A binder for this site on small ribosomal subunit protein bS6 had to solve a mixed chemical problem: covering exposed hydrophobic side chains on a β-sheet and its neighboring loops while accommodating the charged groups among them.

Target sequence: MAKYETMLITSAALDEEATAALVGKFKTLIENNGTIDSIDEWGKRRLAYPINDEEEGVYTVINFTSEPSFPAELDRVYKITEGVMRSLIVAHEE

Starting nanobody sequence: QVQLQESGGGLVQAGGSLRLSCAASGFIDSILTIGWYRQAPGKEREFVAAIYSRGTTDYADSVKGRFTISRDNAKNTVYLQMNSLKPEDTAVYYCAAEVLRRSKLTTYWGQGTQVTVSS

Folding the sequences together gives this model.
């Protein structure tokens, strides 16, 4: 088991229910493959500094513990899921 | 951390082209967004173009159709192809990367490369 950090940025065009369902899908996927250590919902934020004032995303950061093989599957599912604008998975140091 | 090294700036006639390069090193797997910003003398630094971790690109309205951002993952290098250059494109161009680490986004900047477009 190793520790990871993931950032999920979902489309601001999704309403609150659709956003919650999308984020919930990934929470469940992570829980089925490991343990969620923390979730930090940053909410709607402007994309990248400095960025187009008209571009926003909903930011969620999840710290989790899983087998080293799982992050590749999470990344694969991120890349094929509509509504996921940006994503990143980083191995935790220590 | 992440180190960014720009190259490819110079003097060019209006209507000409330049290609800027940004070589990234360090914790490059933690880069969420990498892109280009520019700052003309006496003006605020402004967004030019970005490429995101999923490969999507974004451009400032003032450069759409003239500039193209791309990435060579094998070389960990991001390029900005600048065509149909105008005197108003004159600026110091900076490579910048957003990096996620320990639940914080931090922006790392290169030292900049001068682009001068003469009329």
């Amino acid at each position: 088991m190793a520790k990871y950090e993931t950032m999920l940025i979902t489309s601001a065009a999704l309403d609150e229910e659709a956003t919650a369902a999308l984020v919930g899908k990934f929470k469940t996927l992570i829980e089925n493959n490991g343990t969620i250590d923390s979730i930090d919902e940053w909410g709607k934020r402007r994309l990248a500094y400095p960025i187009n004032d008209e571009e926003e995303g909903v930011y969620t950061v999840i710290n989790f513990t899983s087998e080293p093989s799982f992050p590749a599957e999470l990344d694969r599912v991120y890349k094929i899921t509509e509504g996921v604008m940006r994503s990143l998975i980083v191995a935790h140091e220590e | 951390q992440v180190q960014l090294q720009e190259s490819g700036g110079g003097l060019v006639q209006a209507g000409g082209s330049l290609r800027l390069s940004c070589a990234a090193s360090g914790f490059i797997d933690s880069i969420l967004t990498i892109g280009w910003y520019r700052q003309a003398p006496g003006k605020e630094r402004e967004f030019v173009a970005a490429i995101y971790s999923r490969g999507t690109t974004d451009y400032a309205d003032s450069v759409k159709g003239r500039f193209t951002i791309s990435r060579d993952n094998a070389k960990n290098t991001v390029y900005l192809q600048m065509n149909s250059l105008k005197p108003e494109d004159t600026a110091v161009y900076y490579c910048a990367a957003e990096v996620l680490r320990r639940s914080k986004l931090t922006t790392y900047w290169g030292q900049g490369t001068q682009v001068t477009v003469s009329s």

Residues are numbered sequentially along each chain, not by an antibody convention. All structures and binding effects were computed rather than measured, and may be mistaken. Each round mutated the incumbent, the best design so far, and its mutations were discarded unless stated otherwise.

## Round 1

Y52→K and L105→F altered a CDR2 tyrosine that hydrogen-bonded to and lay against target R86, and a CDR3 leucine that touched target M7 and W42. Taken together, they appeared to strongly disfavor predicted binding. No reliable bound arrangement emerged. Lysine may have been repelled by R86, though crowding by the phenylalanine was also possible.

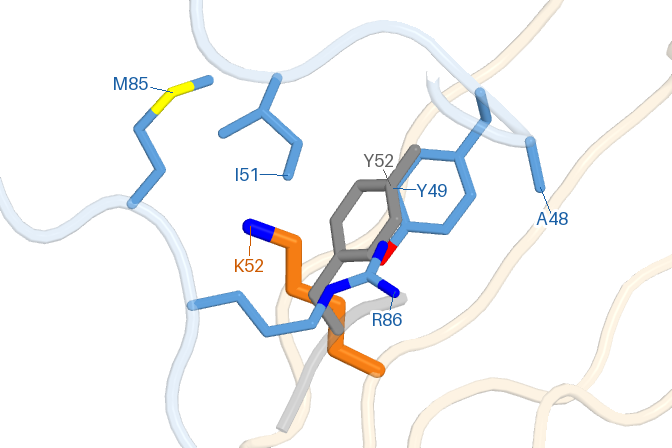
Y52→K near target Y49, M85 and R86, with the old side chain gray, the new one orange and target residues blue. These views use one predicted model apiece and draw its polar contacts as dashes; the text goes by what most predictions agree on, which may be fewer bonds.

## Round 2

D29→S changed a CDR1 residue that grazed target L88, I89 and V90. R54→D replaced a CDR2 arginine that hydrogen-bonded to the target backbone at Y78, K79, V84 and M85. Given these mutations, predicted binding dropped. The complex could not be modelled confidently, plausibly because aspartate cannot donate hydrogen bonds to backbone carbonyls.

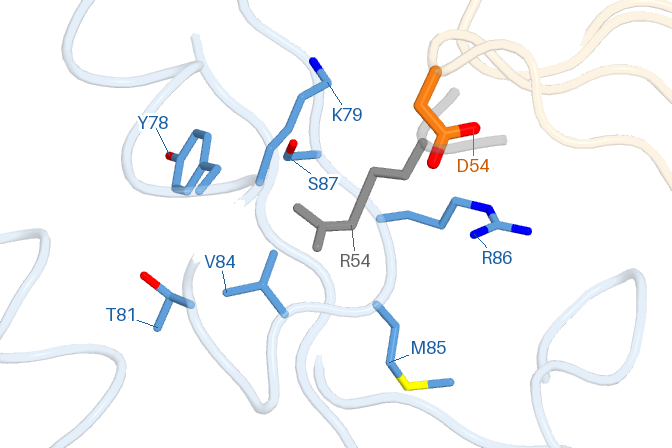
R54→D near target Y78, K79, V84 and M85.

## Round 3

L100→F and K104→Q both lay in CDR3, where the leucine rested on target E5, M7 and L88 and the lysine had no stable partner. The pair was predicted to render the binder more potent, and this design became the incumbent.

F100 kept the leucine's contacts and added target T6 and V61, while Q104 only brushed target W42. Binder S30 loosened from target V90. The larger ring probably covered the hydrophobic sheet more fully, although its contribution was not isolated.

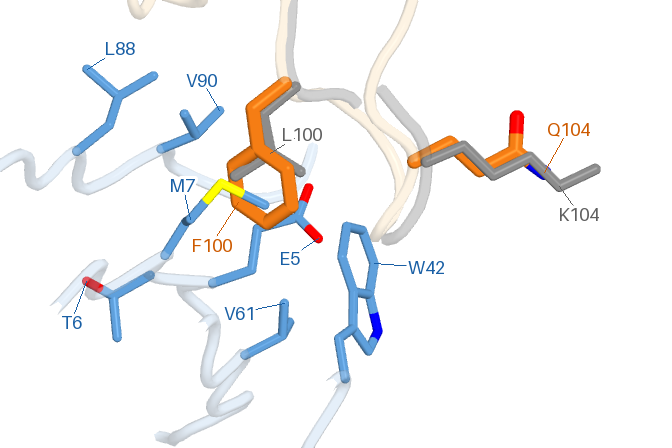
L100→F and K104→Q near target M7, W42, V61 and L88.

## Round 4

D29→S, at the fringe of target L88 and V90, accompanied S103→N in CDR3, where the serine hydroxyl bonded to target E5 and N63. When these entered the binder, predicted affinity fell. S29 remained peripheral. N103 kept its backbone bond to E5 and a bond to N63 but lost the side-chain bond to E5, suggesting that the small hydroxyl fitted better.

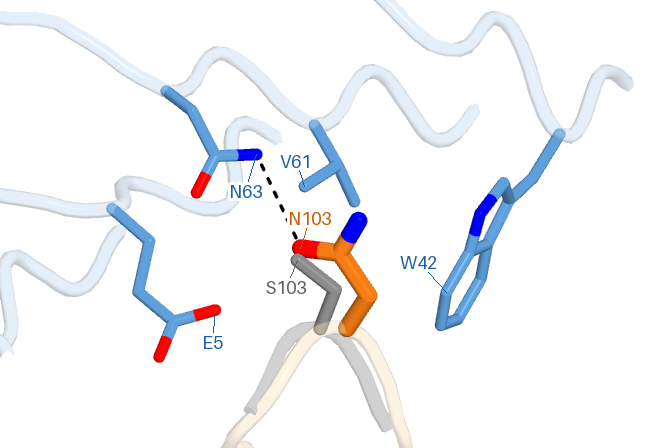
S103→N near target E5, W42, V61 and N63.

## Round 5

S103→N was next paired with T33→S in CDR1, where threonine touched target Y49 and hydrogen-bonded to target R86. With both applied, binding was expected to weaken. N103 again lacked the side-chain bond to target E5, and S33 bonded to Y49 instead of R86. Binder S53 and R54 also lost contacts, so the cost may have been spread across several loops.

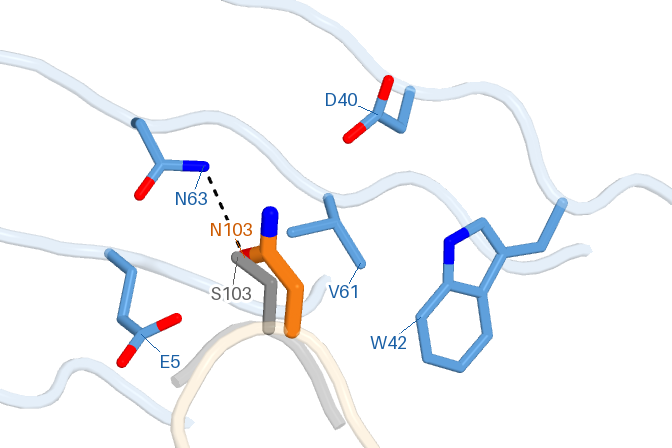
S103→N near target E5, D40, W42 and N63.

## Round 6

S30→A and S53→G removed a CDR1 hydroxyl near target L88 and V90 and a CDR2 hydroxyl bonded to the backbone of target S87. With these in place, the binder underperformed the incumbent in predicted binding. A30 stayed marginal, G53 only skimmed target R86, and binder R54 lost its bond to target K79. The missing S87 bond and glycine's flexibility may have loosened CDR2.

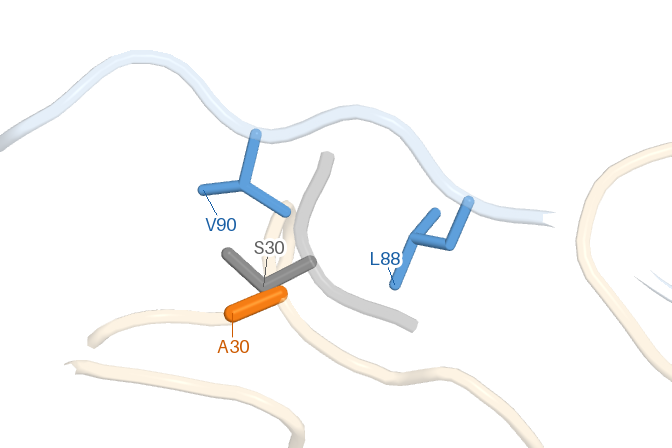
S30→A near target L88 and V90.

## Round 7

G35→M and Y52→W enlarged a CDR1 glycine that scarcely reached target Y49 and the tyrosine lying against target R86. As a pair, they appeared neutral for predicted binding, and the incumbent stayed.

M35 and binder D58 met Y49, W52 covered target R86 and S87, and binder R54 gained a salt bridge to target D75 and a bond to S87. Losses probably offset these gains: binder Y37, S53 and R54 released target Y49, S87 and Y78, respectively.

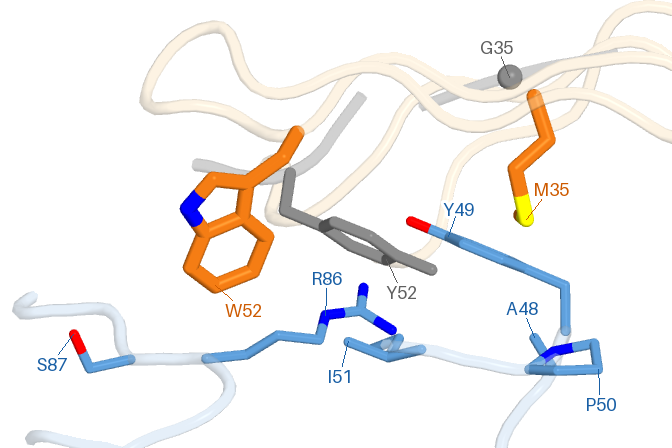
Y52→W and G35→M near target Y49, R86 and S87.

## Round 8

R102→M and S103→R changed adjacent CDR3 residues whose backbones bonded to target E5, with the serine hydroxyl also engaging E5 and target N63. Predicted binding dropped sharply. No dependable complex was obtained. Arginine may have been too bulky for the serine's niche, though the loss of R102's charge could also have mattered.

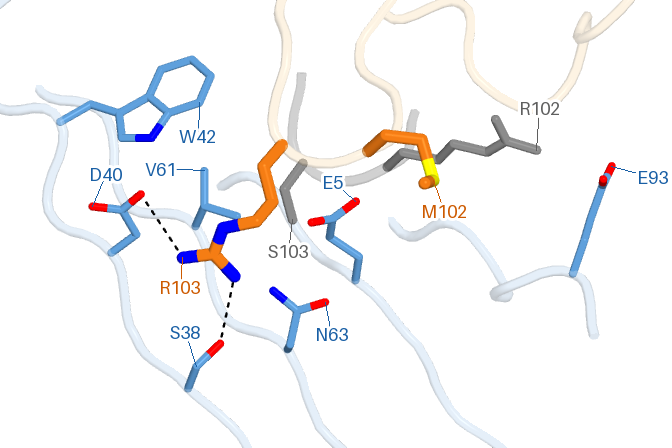
S103→R and R102→M near target E5, W42, N63 and E93.

## Round 9

The peripheral D29→S was combined with R101→Y, at a CDR3 arginine salt-bridged to target E93. The mutations were predicted to leave the binder far less potent than the incumbent. Its placement became uncertain, consistent with a neutral tyrosine being unable to replace the ion pair.

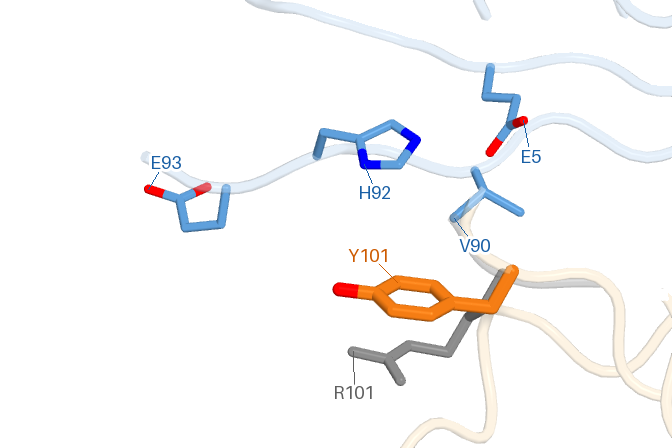
R101→Y near target E5, V90, H92 and E93.

## Round 10

S30→R added a positive charge beside target L88 and V90, while R101→D reversed the charge paired with target E93. When both were introduced, computed affinity fell. New contacts could not be assigned reliably, but repulsion between D101 and E93 was a likely contributor.

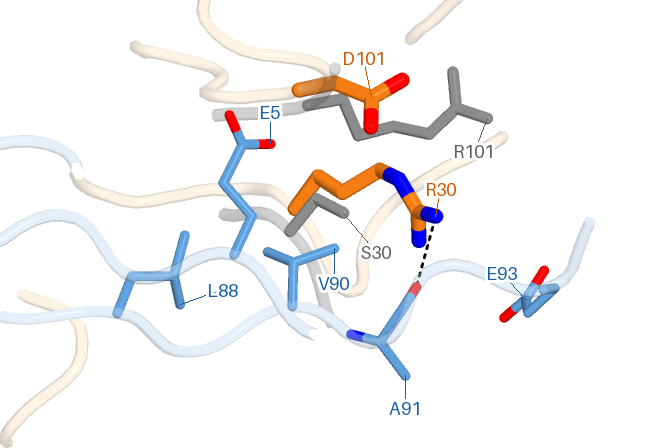
S30→R and R101→D near target L88, V90 and E93.

## Round 11

T33→S trimmed the contact with target Y49 and R86, and F100→T replaced the ring spanning target E5, T6, M7, V61 and L88. Binding was expected to weaken greatly. Modelling gave no convincing complex. A small, polar threonine probably left the hydrophobic patch poorly covered.

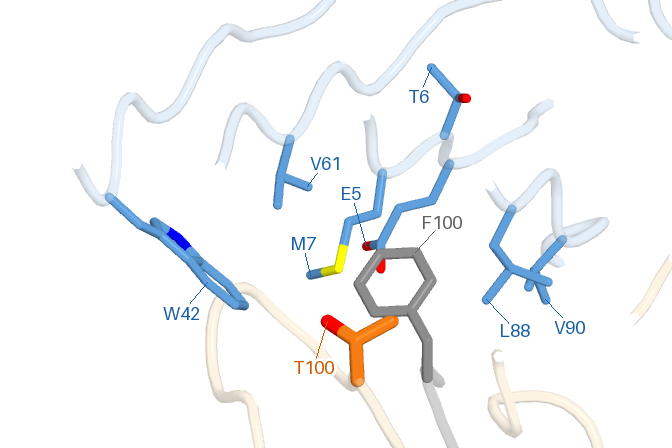
F100→T near target M7, V61, L88 and V90.

## Round 12

E98→G removed a CDR3 glutamate that touched target A48 and Y49 and salt-bridged target R86. R102→K changed a residue bonded through its backbone to target E5. The resulting binder trailed the incumbent in predicted binding.

K102 kept the backbone bond, whereas G98 only grazed target Y49 and P50. Among other shifts, binder S103 lost its bond to target N63. Loss of the salt bridge and a more flexible CDR3 were plausible causes.

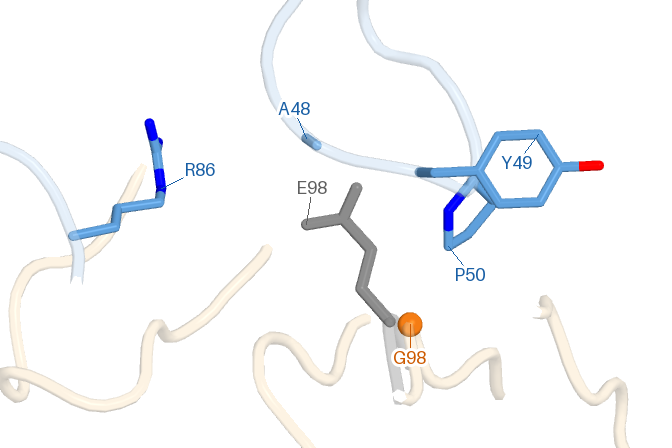
E98→G near target A48, Y49, P50 and R86.

## Round 13

S53→L replaced the serine bonded to the backbone of target S87, and R102→H altered the arginine whose backbone held target E5. Together, they appeared to disfavor computed binding strongly. The bound geometry was unresolved. Leucine, like glycine, could not supply the hydroxyl bond, but an effect of histidine could not be excluded.

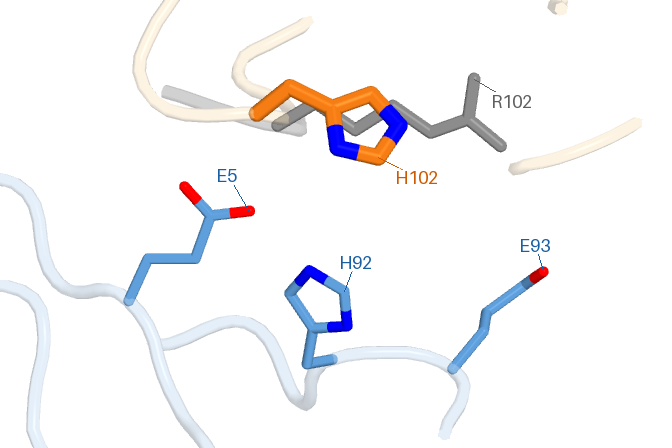
R102→H near target E5, H92 and E93.

## Round 14

I31→L and G35→V changed CDR1 residues in faint contact with target L88 and Y49, respectively. Given this pair, modelled binding declined. L31 remained marginal and V35 had no lasting partner, while binder E98 stopped packing against target A48 and Y49 and binder R54 released target Y78. The mutated residues' own contacts did not explain the result, suggesting an indirect effect on loop shape.

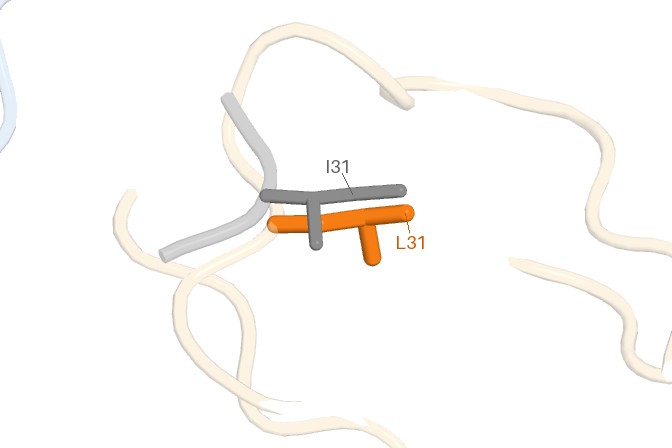
I31→L, with no target residue close enough to be drawn.

## Round 15

L32→R in CDR1 and D58→S in CDR2 replaced side chains resting on target L88 and I51, respectively. They were predicted to make the binder much less potent. No trustworthy arrangement was found, perhaps because a charged arginine suited the hydrophobic surface of L88 poorly. Shortening D58 may have added to the cost.

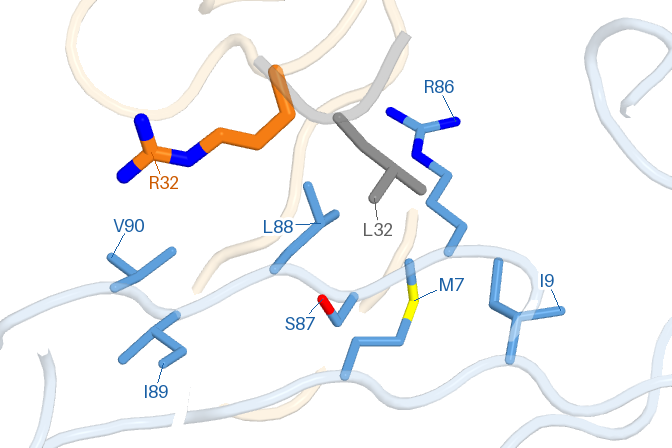
L32→R near target M7, I9, R86 and L88.

## Round 16

Y52→W and E98→D altered the ring packed against target R86 and the glutamate salt-bridged to it. With these added, predicted affinity fell. W52 touched target I9 and R86, but D98 made no sustained contact. Binder R54 gained a salt bridge to target D75 while it and binder S53 lost bonds to the target backbone. As tryptophan had been tolerated in round 7, aspartate's shorter reach was the likelier cause.

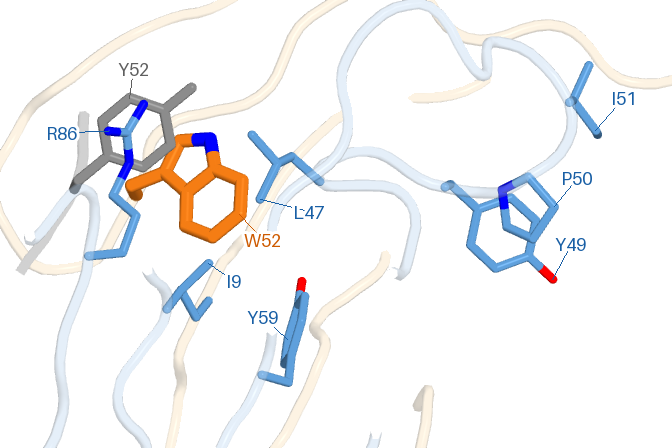
Y52→W near target I9, Y49 and R86.

## Round 17

T33→S changed the threonine touching target Y49 and bonded to target R86, and Y52→D replaced the ring against R86. When both were applied, binding was expected to strengthen greatly, and this design became the incumbent.

S33 preserved the threonine's contacts, while D52 only lightly touched target Y49, M85 and R86. Binder D58 replaced binder Y37 against Y49, and binder R54 lost its bonds to target Y78 and K79. These contacts did not account for the gain. Attraction between D52 and R86 was a reasonable inference, consistent with the lysine result in round 1, but Y52→D was never tested alone.

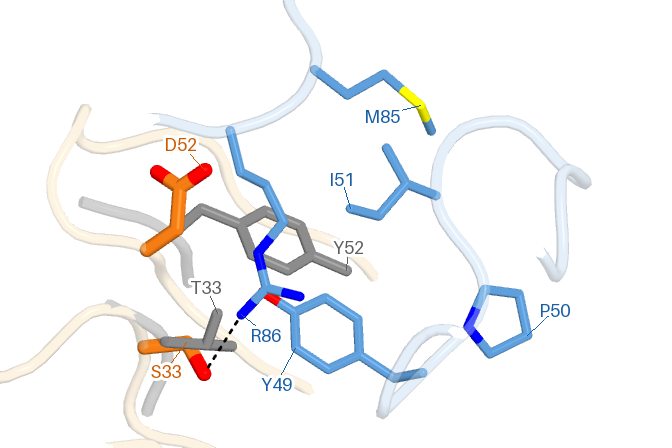
Y52→D and T33→S near target Y49, M85 and R86.

## The best design and the target's preferences

The best design carried T33→S, Y52→D, L100→F and K104→Q. It had a confidently modelled interface and was predicted to bind far better than the starting nanobody.

Final sequence: QVQLQESGGGLVQAGGSLRLSCAASGFIDSILSIGWYRQAPGKEREFVAAIDSRGTTDYADSVKGRFTISRDNAKNTVYLQMNSLKPEDTAVYYCAAEVFRRSQLTTYWGQGTQVTVSS

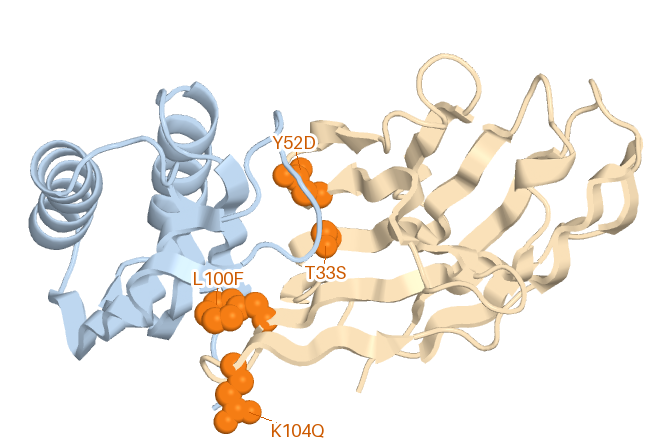
The whole final complex, with the target pale blue, the binder pale orange and side chains that differ from the start as orange spheres.

Because mutations came in pairs, preferences at single positions remained inferences. The predictions favored hydrophobic cover for the sheet: an aromatic ring at binder position 100 over target M7, V61 and L88, flanked by binder L32 and L105. Around target R86, they favored acidic binder residues, with aspartate at 52 and the reach of glutamate at 98, alongside a hydroxyl at 33.

They also favored keeping binder R101 opposite target E93, binder R54 against the target backbone, and small serines at binder positions 53 and 103 for hydrogen bonding. The changes to avoid, by these predictions, were positive charge at binder position 32 or 52, loss of R54 or R101, smaller side chains at 98 or 100, and replacement of either serine.